# Side-chain replacements in a minibinder against a phage terminase small subunit

The target was a putative P27-family phage terminase small subunit from Bacillaceae, or possibly one domain of it. Its site comprised a helical surface and an adjoining loop near the C-terminus.

Target sequence: MSRKYSKEKQNEQIAAEIEKWNATLSKMPSNKREAAQVLVERVAFMTVTLRILEEDIKAKGPTYRFVNGSQKMHVENPSQKSYNTMINRYTAACDKLLAMVPNAPVDIDKVQAKKQRSAEDLV

Starting 86-residue minibinder: DSSEEEFERRAERIERAIERLKNSDLDDDEFVETYRGILELIKSAIDDVKSSKSGSIDSYLRYLIQIIILKALSSELNEVYRAYNS

Backbone model:
Amino acid sequence: MSRKYSKEKQNEQIAAEIEKWNATLSKMPSNKREAAQVLVERVAFMTVTLRILEEDIKAKGPTYRFVNGSQKMHVENPSQKSYNTMINRYTAACDKLLAMVPNAPVDIDKVQAKKQRSAEDLV
Amino acid sequence: DSSEEEFERRAERIERAIERLKNSDLDDDEFVETYRGILELIKSAIDDVKSSKSGSIDSYLRYLIQIIILKALSSELNEVYRAYNS
Repeated sequence: MSRKYSKEKQNEQIAAEIEKWNATLSKMPSNKREAAQVLVERVAFMTVTLRILEEDIKAKGPTYRFVNGSQKMHVENPSQKSYNTMINRYTAACDKLLAMVPNAPVDIDKVQAKKQRSAEDLV
Repeated sequence: DSSEEEFERRAERIERAIERLKNSDLDDDEFVETYRGILELIKSAIDDVKSSKSGSIDSYLRYLIQIIILKALSSELNEVYRAYNS
């Protein structure tokens, strides 16, 4: 592993990504803030990891020739496989963060027509 | 960056408008008109954030952070409406 992917370098980058979230975390509902903090830490980690995987994919390509004993075959770059999986988990974590914020404001026109409707609407 | 600073000023403007509505002594018609004005400011800001989205991971992260802030402002506005209507 090169020094640019060292544990210390990655920790610095993860901390910087978490810092970008500070204003957003203060806007989260108080009863969800601890869960949001956990998700932000996962998102920050995945952001750094996805960048590392992108660099490896750029360097080696999404597939390359692999030699195993007397066999020569064309295989998927393990970084590409990991990237495809992690990007899905990254998107899911981001969707969870969005879902922690209450839905859009009440549509006053609908409220005036239907007074029994809850002030909190789903979206 | 100037784009992010512009968003921050815009979000602060919306937040101040919500606070003024919360502390206001408006009649029903004035309250509804003011509420709708703030709602339109939030909707317009959301649309602008969505229209500036690109495909990069960093651009997606900025989009996500800004959308969450605007949705949180929407929730604050909803709380003001509920308090007025209680």

On binder helix 3, Leu61, Leu64, Ile65 and Ile68 gathered around target Trp21, while Val32, Tyr35 and Arg36 of helix 2 met the loop. All structures and outcomes were computed, and none was tested experimentally. Each mutant was built on and compared with the baseline, the best design up to that point.

## p.Ser75Ile

For this mutant, the predicted strength of binding persisted. Ser75, on helix 3, had grazed target Pro102, whereas isoleucine packed against both Pro29 and Pro102. Losses elsewhere, including the salt bridge from binder Glu15 to target Lys27, may have offset this, and serine was retained.

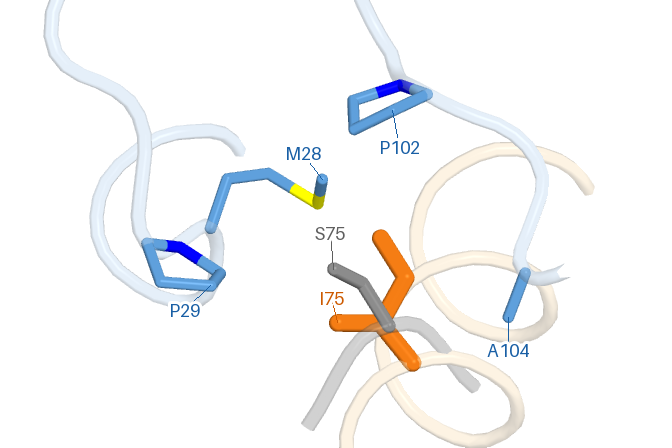
Replacement p.Ser75Ile near target Pro29 and Pro102, with the old side chain gray, the new one orange and target residues blue. Dashes in these pictures mark polar contacts in a single prediction; the text follows the consensus of the predictions, so the two can differ.

## p.Asp58Met

The computed consequence of p.Asp58Met for complex formation was a loss. Asp58, on helix 3, had formed a salt bridge with target Arg51, and the mutant could not be placed reliably. The charge pair probably helped to anchor the helix, and aspartate stayed.

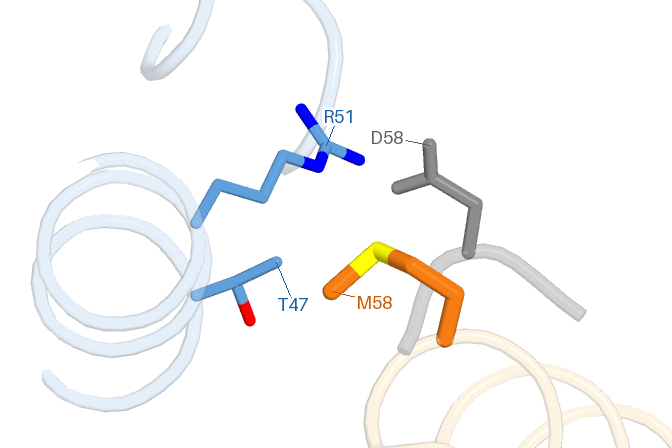
Replacement p.Asp58Met with target Thr47 and Arg51.

## p.Glu79Lys

This charge reversal was likely neutral for predicted binding and was not adopted. Neither side chain at this helix 3 position engaged the target steadily, which may explain the indifference to charge.

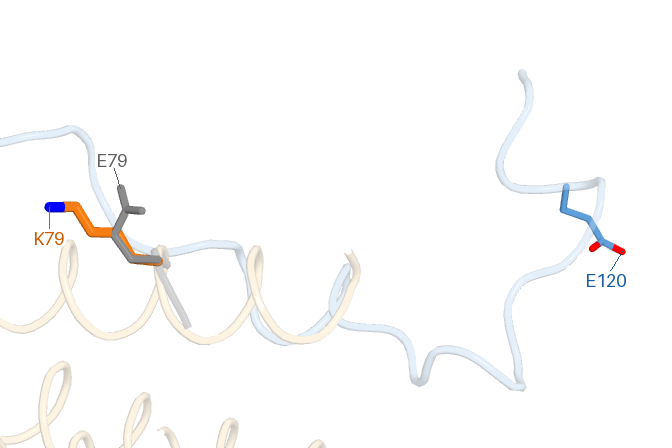
Replacement p.Glu79Lys with target Glu120.

## p.Val32Trp+p.Ile57Tyr+p.Leu64Met+p.Ser74Gln

In silico, these four replacements sharply lowered affinity and were discarded. Val32 had rested on target Ile108, Ile57 on target Leu50, and Leu64 on target Trp21, Cys94 and Leu98, while Ser74 had skimmed the loop. No dependable binding arrangement emerged. Larger or longer side chains may have disturbed the fit, but none could be blamed individually.

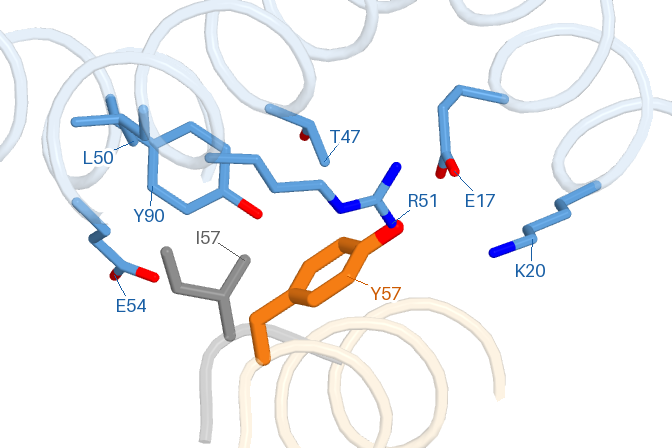
Replacement p.Ile57Tyr, laid onto the baseline pose, with target Leu50, Arg51, Glu54 and Tyr90.

## p.Leu64Glu

For the p.Leu64Glu mutant, predicted binding weakened greatly. Leucine had occupied the nonpolar patch of target Trp21, Cys94 and Leu98, and with glutamate the complex could not be modelled confidently. Stripping water from a carboxylate without supplying a polar partner is costly, a plausible cause here. Leucine was kept.

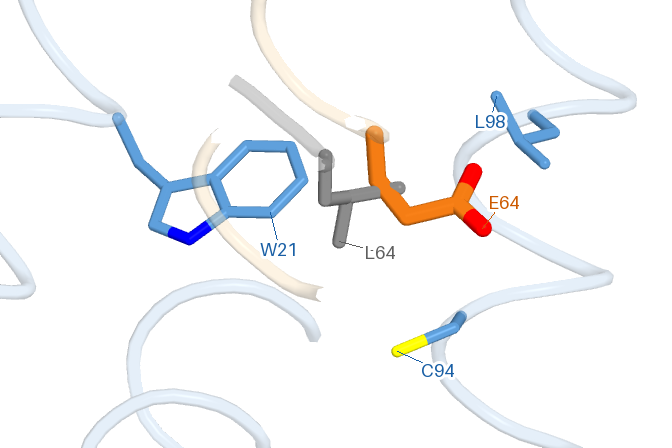
Replacement p.Leu64Glu with target Trp21, Cys94 and Leu98.

## p.Arg82Tyr

The modelled effect of p.Arg82Tyr on complex formation was negligible. Arg82, late in helix 3, had lacked a steady partner, whereas tyrosine lay against target Val106. This peripheral contact apparently added little, and the baseline stood.

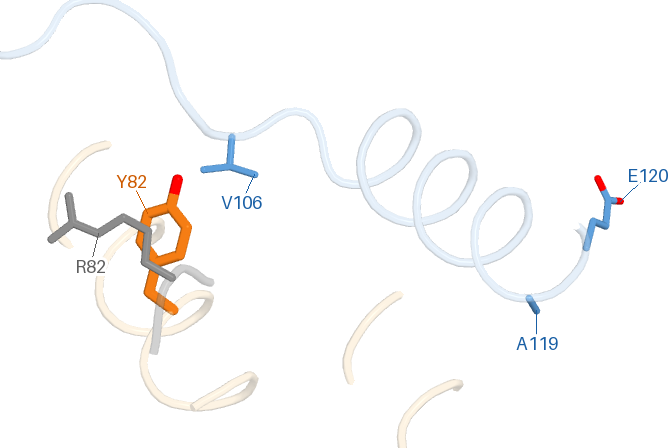
Replacement p.Arg82Tyr with target Val106, Ala119 and Glu120.

## p.Glu76Lys

This replacement was predicted to be neither an improvement nor a setback, and was not kept. Glu76, on helix 3, had only brushed target Lys27, and lysine made no lasting contact. There was evidently little interaction to lose in this background.

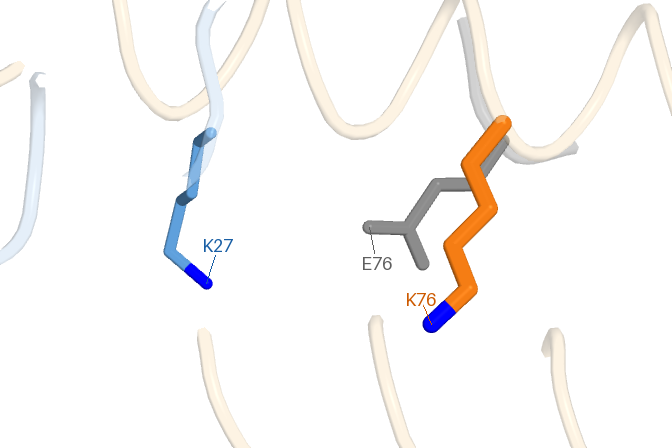
Replacement p.Glu76Lys with target Lys27.

## p.Leu61Gly

In silico, p.Leu61Gly raised affinity greatly, and the mutant became the baseline. Leucine had packed against target Trp21, whereas glycine scarcely reached target Trp21 and Tyr90. Meanwhile, binder Ile65 gained packing with target Thr24, and binder Glu76 formed a salt bridge with target Lys27. Because glycine usually destabilizes helices, the gain suggested that leucine had been too bulky for helix 3 to settle well.

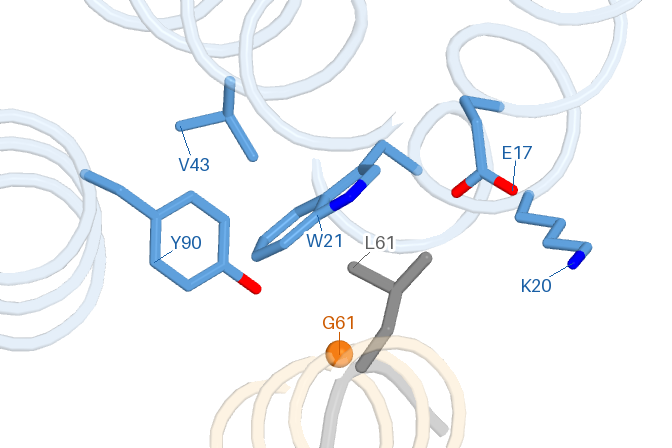
Replacement p.Leu61Gly with target Glu17, Trp21 and Tyr90.

## p.Ile65Met

For this mutant, computed binding strength held steady. Methionine covered the same target residues as isoleucine, namely Lys20, Trp21 and Thr24, so the two nonpolar shapes seemed interchangeable. The baseline was unchanged.

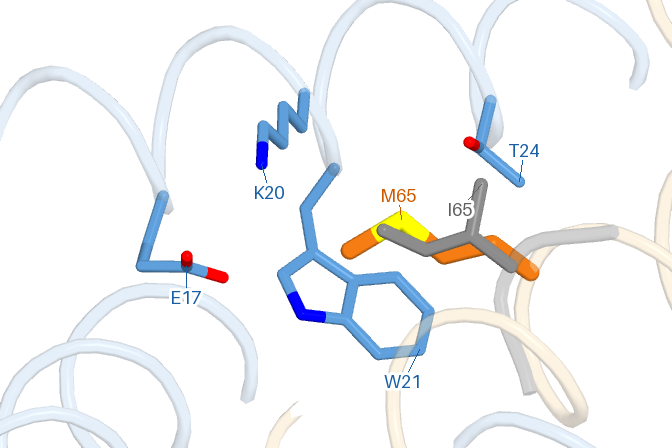
Replacement p.Ile65Met with target Lys20, Trp21 and Thr24.

## p.Tyr35Glu+p.Ile68Phe+p.Ile69Met+p.Tyr81Ala

The predicted consequence of this combination was a large loss, and it was rejected. Tyr35 had hydrogen-bonded to the backbone of target Val106 and packed against that residue and Ile108, whereas glutamate merely grazed target Val111. Ala81 gave up the tyrosine's packing on that same valine.

On helix 3, Phe68 added target Met28 to its contacts, and Met69 settled against target Ala23, Thr24 and Lys27, but the binder shifted position. Losing both tyrosines from the loop interface may have outweighed the added packing, although the effects were not separated.

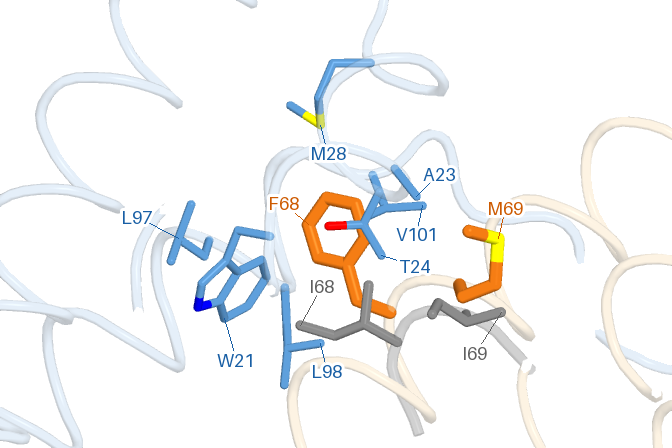
Replacements p.Ile68Phe+p.Ile69Met with target Trp21, Ala23, Thr24 and Met28.

## p.Tyr60Arg+p.Gly61Ala+p.Ile65Gln+p.Arg82Lys

This helix 3 combination was a likely improvement in predicted binding and became the baseline. Arg60 exchanged the tyrosine's packing on target Tyr90 for light contact with it and Ile87. Ala61, like glycine, touched the target only lightly. Gln65 kept packing against target Trp21, no longer packed against Lys20 or Thr24, and made a backbone hydrogen bond with the latter. Position 82 remained unengaged.

Elsewhere, binder Arg62 gained a salt bridge with target Glu17, while also approaching the like-charged Lys20. Alanine may have steadied the helix without restoring leucine's bulk, but no single replacement could be credited.

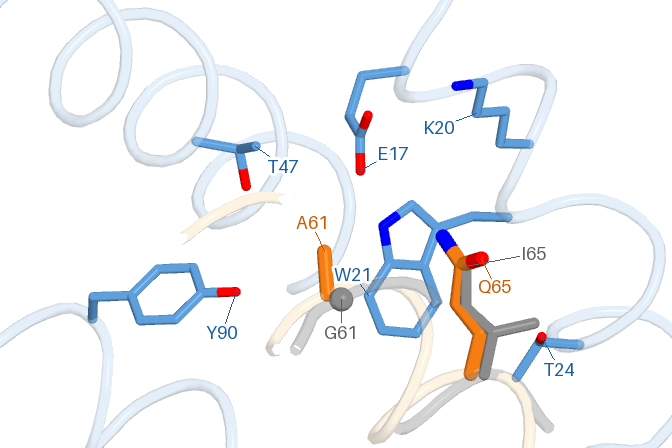
Replacements p.Gly61Ala+p.Ile65Gln with target Glu17, Trp21, Thr24 and Tyr90.

## p.Ala72Phe

In silico, p.Ala72Phe raised affinity, and it was carried into the baseline. Alanine, on helix 3, had contacted only target Lys27, whereas phenylalanine also reached target Leu25, Met28, Val101 and Pro102. The ring probably filled a largely nonpolar recess between two segments of the target. Binder Gln65 also acquired a hydrogen bond to target Glu17, while losing its backbone bond with target Thr24.

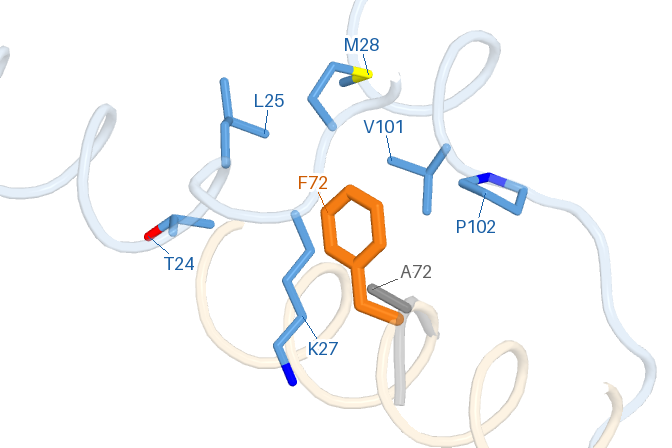
Replacement p.Ala72Phe with target Leu25, Lys27, Met28, Val101 and Pro102.

## p.Val32Trp

With p.Val32Trp alone, the expected strength of binding persisted. Valine, by then resting on target Ala113, gave way to an indole against target Lys114. One loop contact seemed simply to substitute for another, and valine remained.

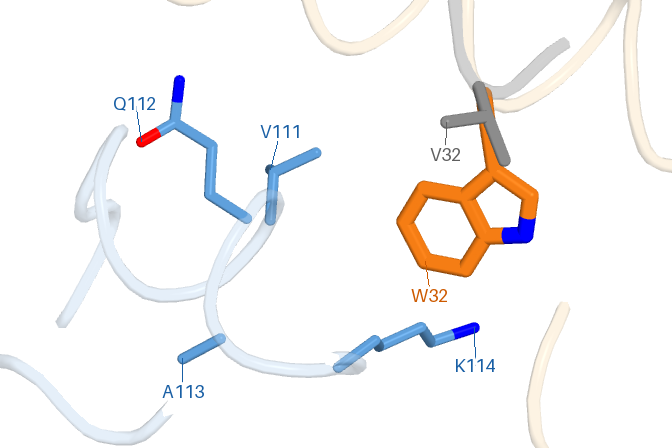
Replacement p.Val32Trp with target Ala113 and Lys114.

## p.Tyr81Trp

The computed consequence of p.Tyr81Trp was no appreciable difference. Tyr81, near the end of helix 3, had packed against target Val111 and hydrogen-bonded to the backbone of target Gln112. Tryptophan lay across both residues and Ala113 but lacked the bond, an apparently even trade that was not adopted.

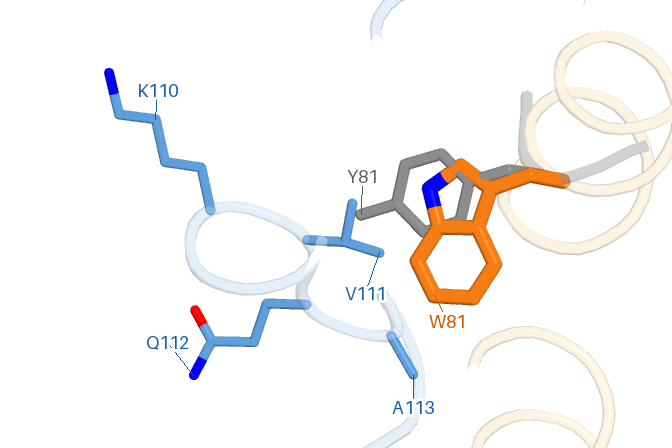
Replacement p.Tyr81Trp with target Val111, Gln112 and Ala113.

## p.Arg62Asn+p.Gln65Ile+p.Ile69Phe+p.Glu76Gln

This set was predicted to be a setback and was dropped. Target Glu17 lost both its salt bridge with binder Arg62 and its hydrogen bond with binder Gln65. Asn62 only skimmed target Lys20, Ile65 packed against target Lys20 and Trp21, and Gln76 reduced the salt bridge with target Lys27 to a hydrogen bond. Phe69 extended its packing from target Thr24 to Ala23 and Lys27. Collectively, the added nonpolar surface seemed not to repay the lost polar pairing.

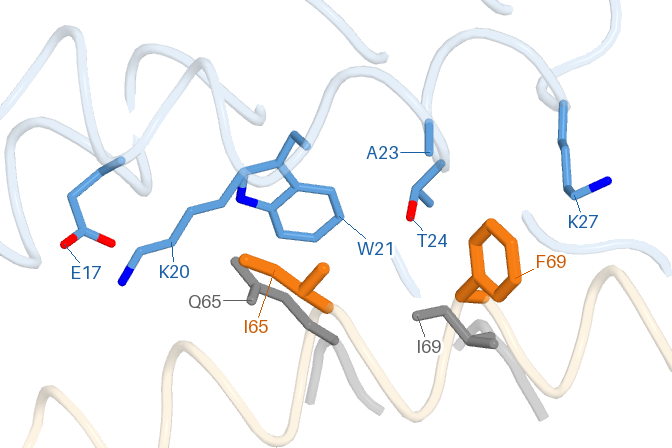
Replacements p.Gln65Ile+p.Ile69Phe with target Glu17, Trp21, Thr24 and Lys27.

## p.Arg36Ala+p.Arg60Ala+p.Ser74Asn+p.Glu76Ser

In silico, these replacements lowered affinity greatly and were not retained. Ala60 lost the packing that arginine had by then established on target Ile87, and Ser76 lost both packing and the salt bridge with target Lys27. Positions 36 and 74 touched the loop only lightly, before and after. The links from binder Glu4 to target Lys20 and from binder Gln65 to target Glu17 also disappeared, so the damage was plausibly cumulative.

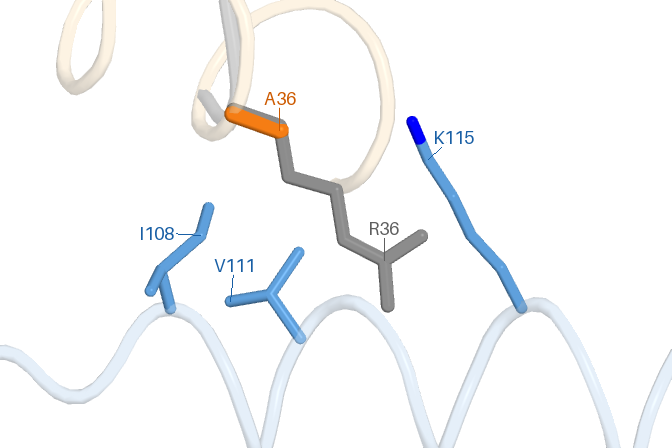
Replacement p.Arg36Ala, with the baseline binder laid onto the mutant pose, near target Ile108, Val111 and Lys115.

## p.Ile57Trp

For the p.Ile57Trp mutant, predicted binding weakened, and isoleucine was kept. Ile57 had nestled among target Thr47, Leu50, Arg51, Glu54 and Tyr90. Tryptophan exchanged the Thr47 and Arg51 contacts for target Tyr83 and Ile87, while binder Arg60 lost its own packing on Ile87. The indole may have been too large for the original niche and displaced its neighbour.

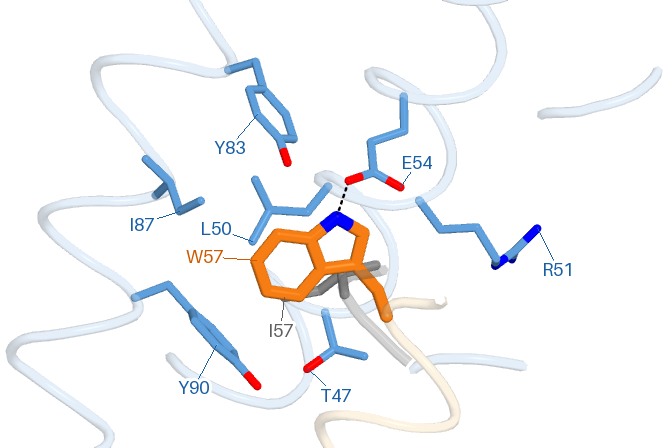
Replacement p.Ile57Trp with target Leu50, Glu54, Tyr83, Ile87 and Tyr90.

## p.Arg36Lys

The modelled effect of p.Arg36Lys on complex formation was negligible, and the baseline stood. Arginine had just reached target Val111, whereas lysine packed against it and Ile108. The contacts did not explain why this brought no benefit.

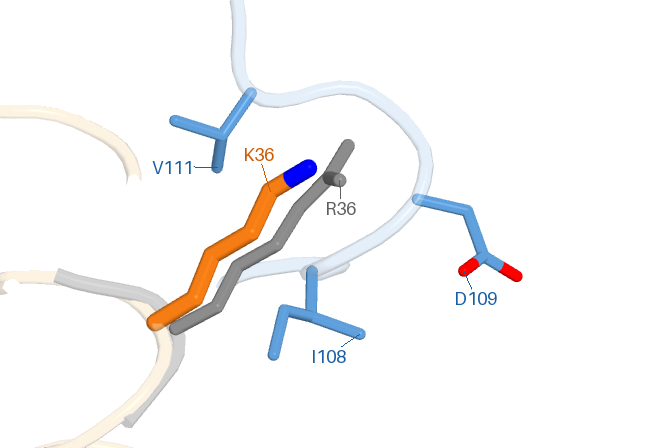
Replacement p.Arg36Lys with target Ile108, Asp109 and Val111.

## The resulting design and the preferences of the target

The best design carried p.Tyr60Arg+p.Leu61Ala+p.Ile65Gln+p.Ala72Phe+p.Arg82Lys. It was predicted to bind far better than the starting design, and its interface was modelled with confidence.

Final sequence: DSSEEEFERRAERIERAIERLKNSDLDDDEFVETYRGILELIKSAIDDVKSSKSGSIDSRARYLQQIIILKFLSSELNEVYKAYNS

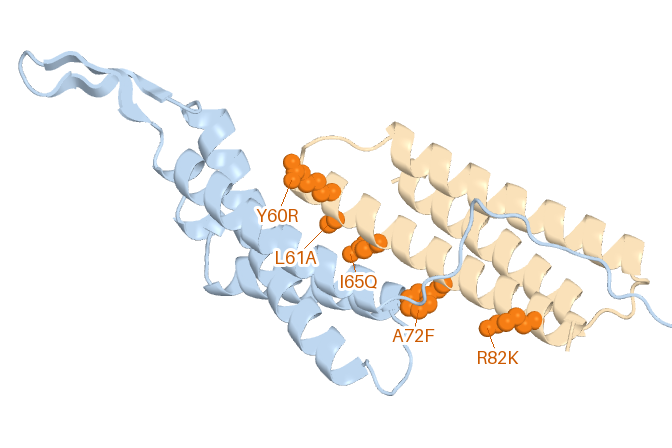
The whole final complex, with the target pale blue, the binder pale orange and side chains that differ from the start as orange spheres.

The predictions favored an interface carried by binder helix 3, with side-chain size matched to the local space. Its nonpolar core placed Ile57 by target Leu50, Leu64 on target Trp21, Cys94 and Leu98, and Ile68 by target Trp21 and Val101. The two gains traceable to single replacements ran in opposite directions: less bulk at position 61, where glycine and later alanine served, and an aromatic ring at position 72, between target Met28 and Val101.

Around this core, the favored design offered complementary polar groups: Asp58 for target Arg51, Arg62 and Gln65 for target Glu17, and Glu76 for target Lys27. Only at position 58 did a single replacement show a cost, and reversing the charge at 76 was neutral before its bridge had formed. Tyr35 and Tyr81 lay against the target loop, with tryptophan tolerated at 81, while added packing from positions 36, 75 and 82 brought no predicted gain.

The predictions disfavored glutamate at 64, methionine at 58, tryptophan at 57 and leucine at 61, as well as combinations that removed several polar partners or both of these tyrosines at once.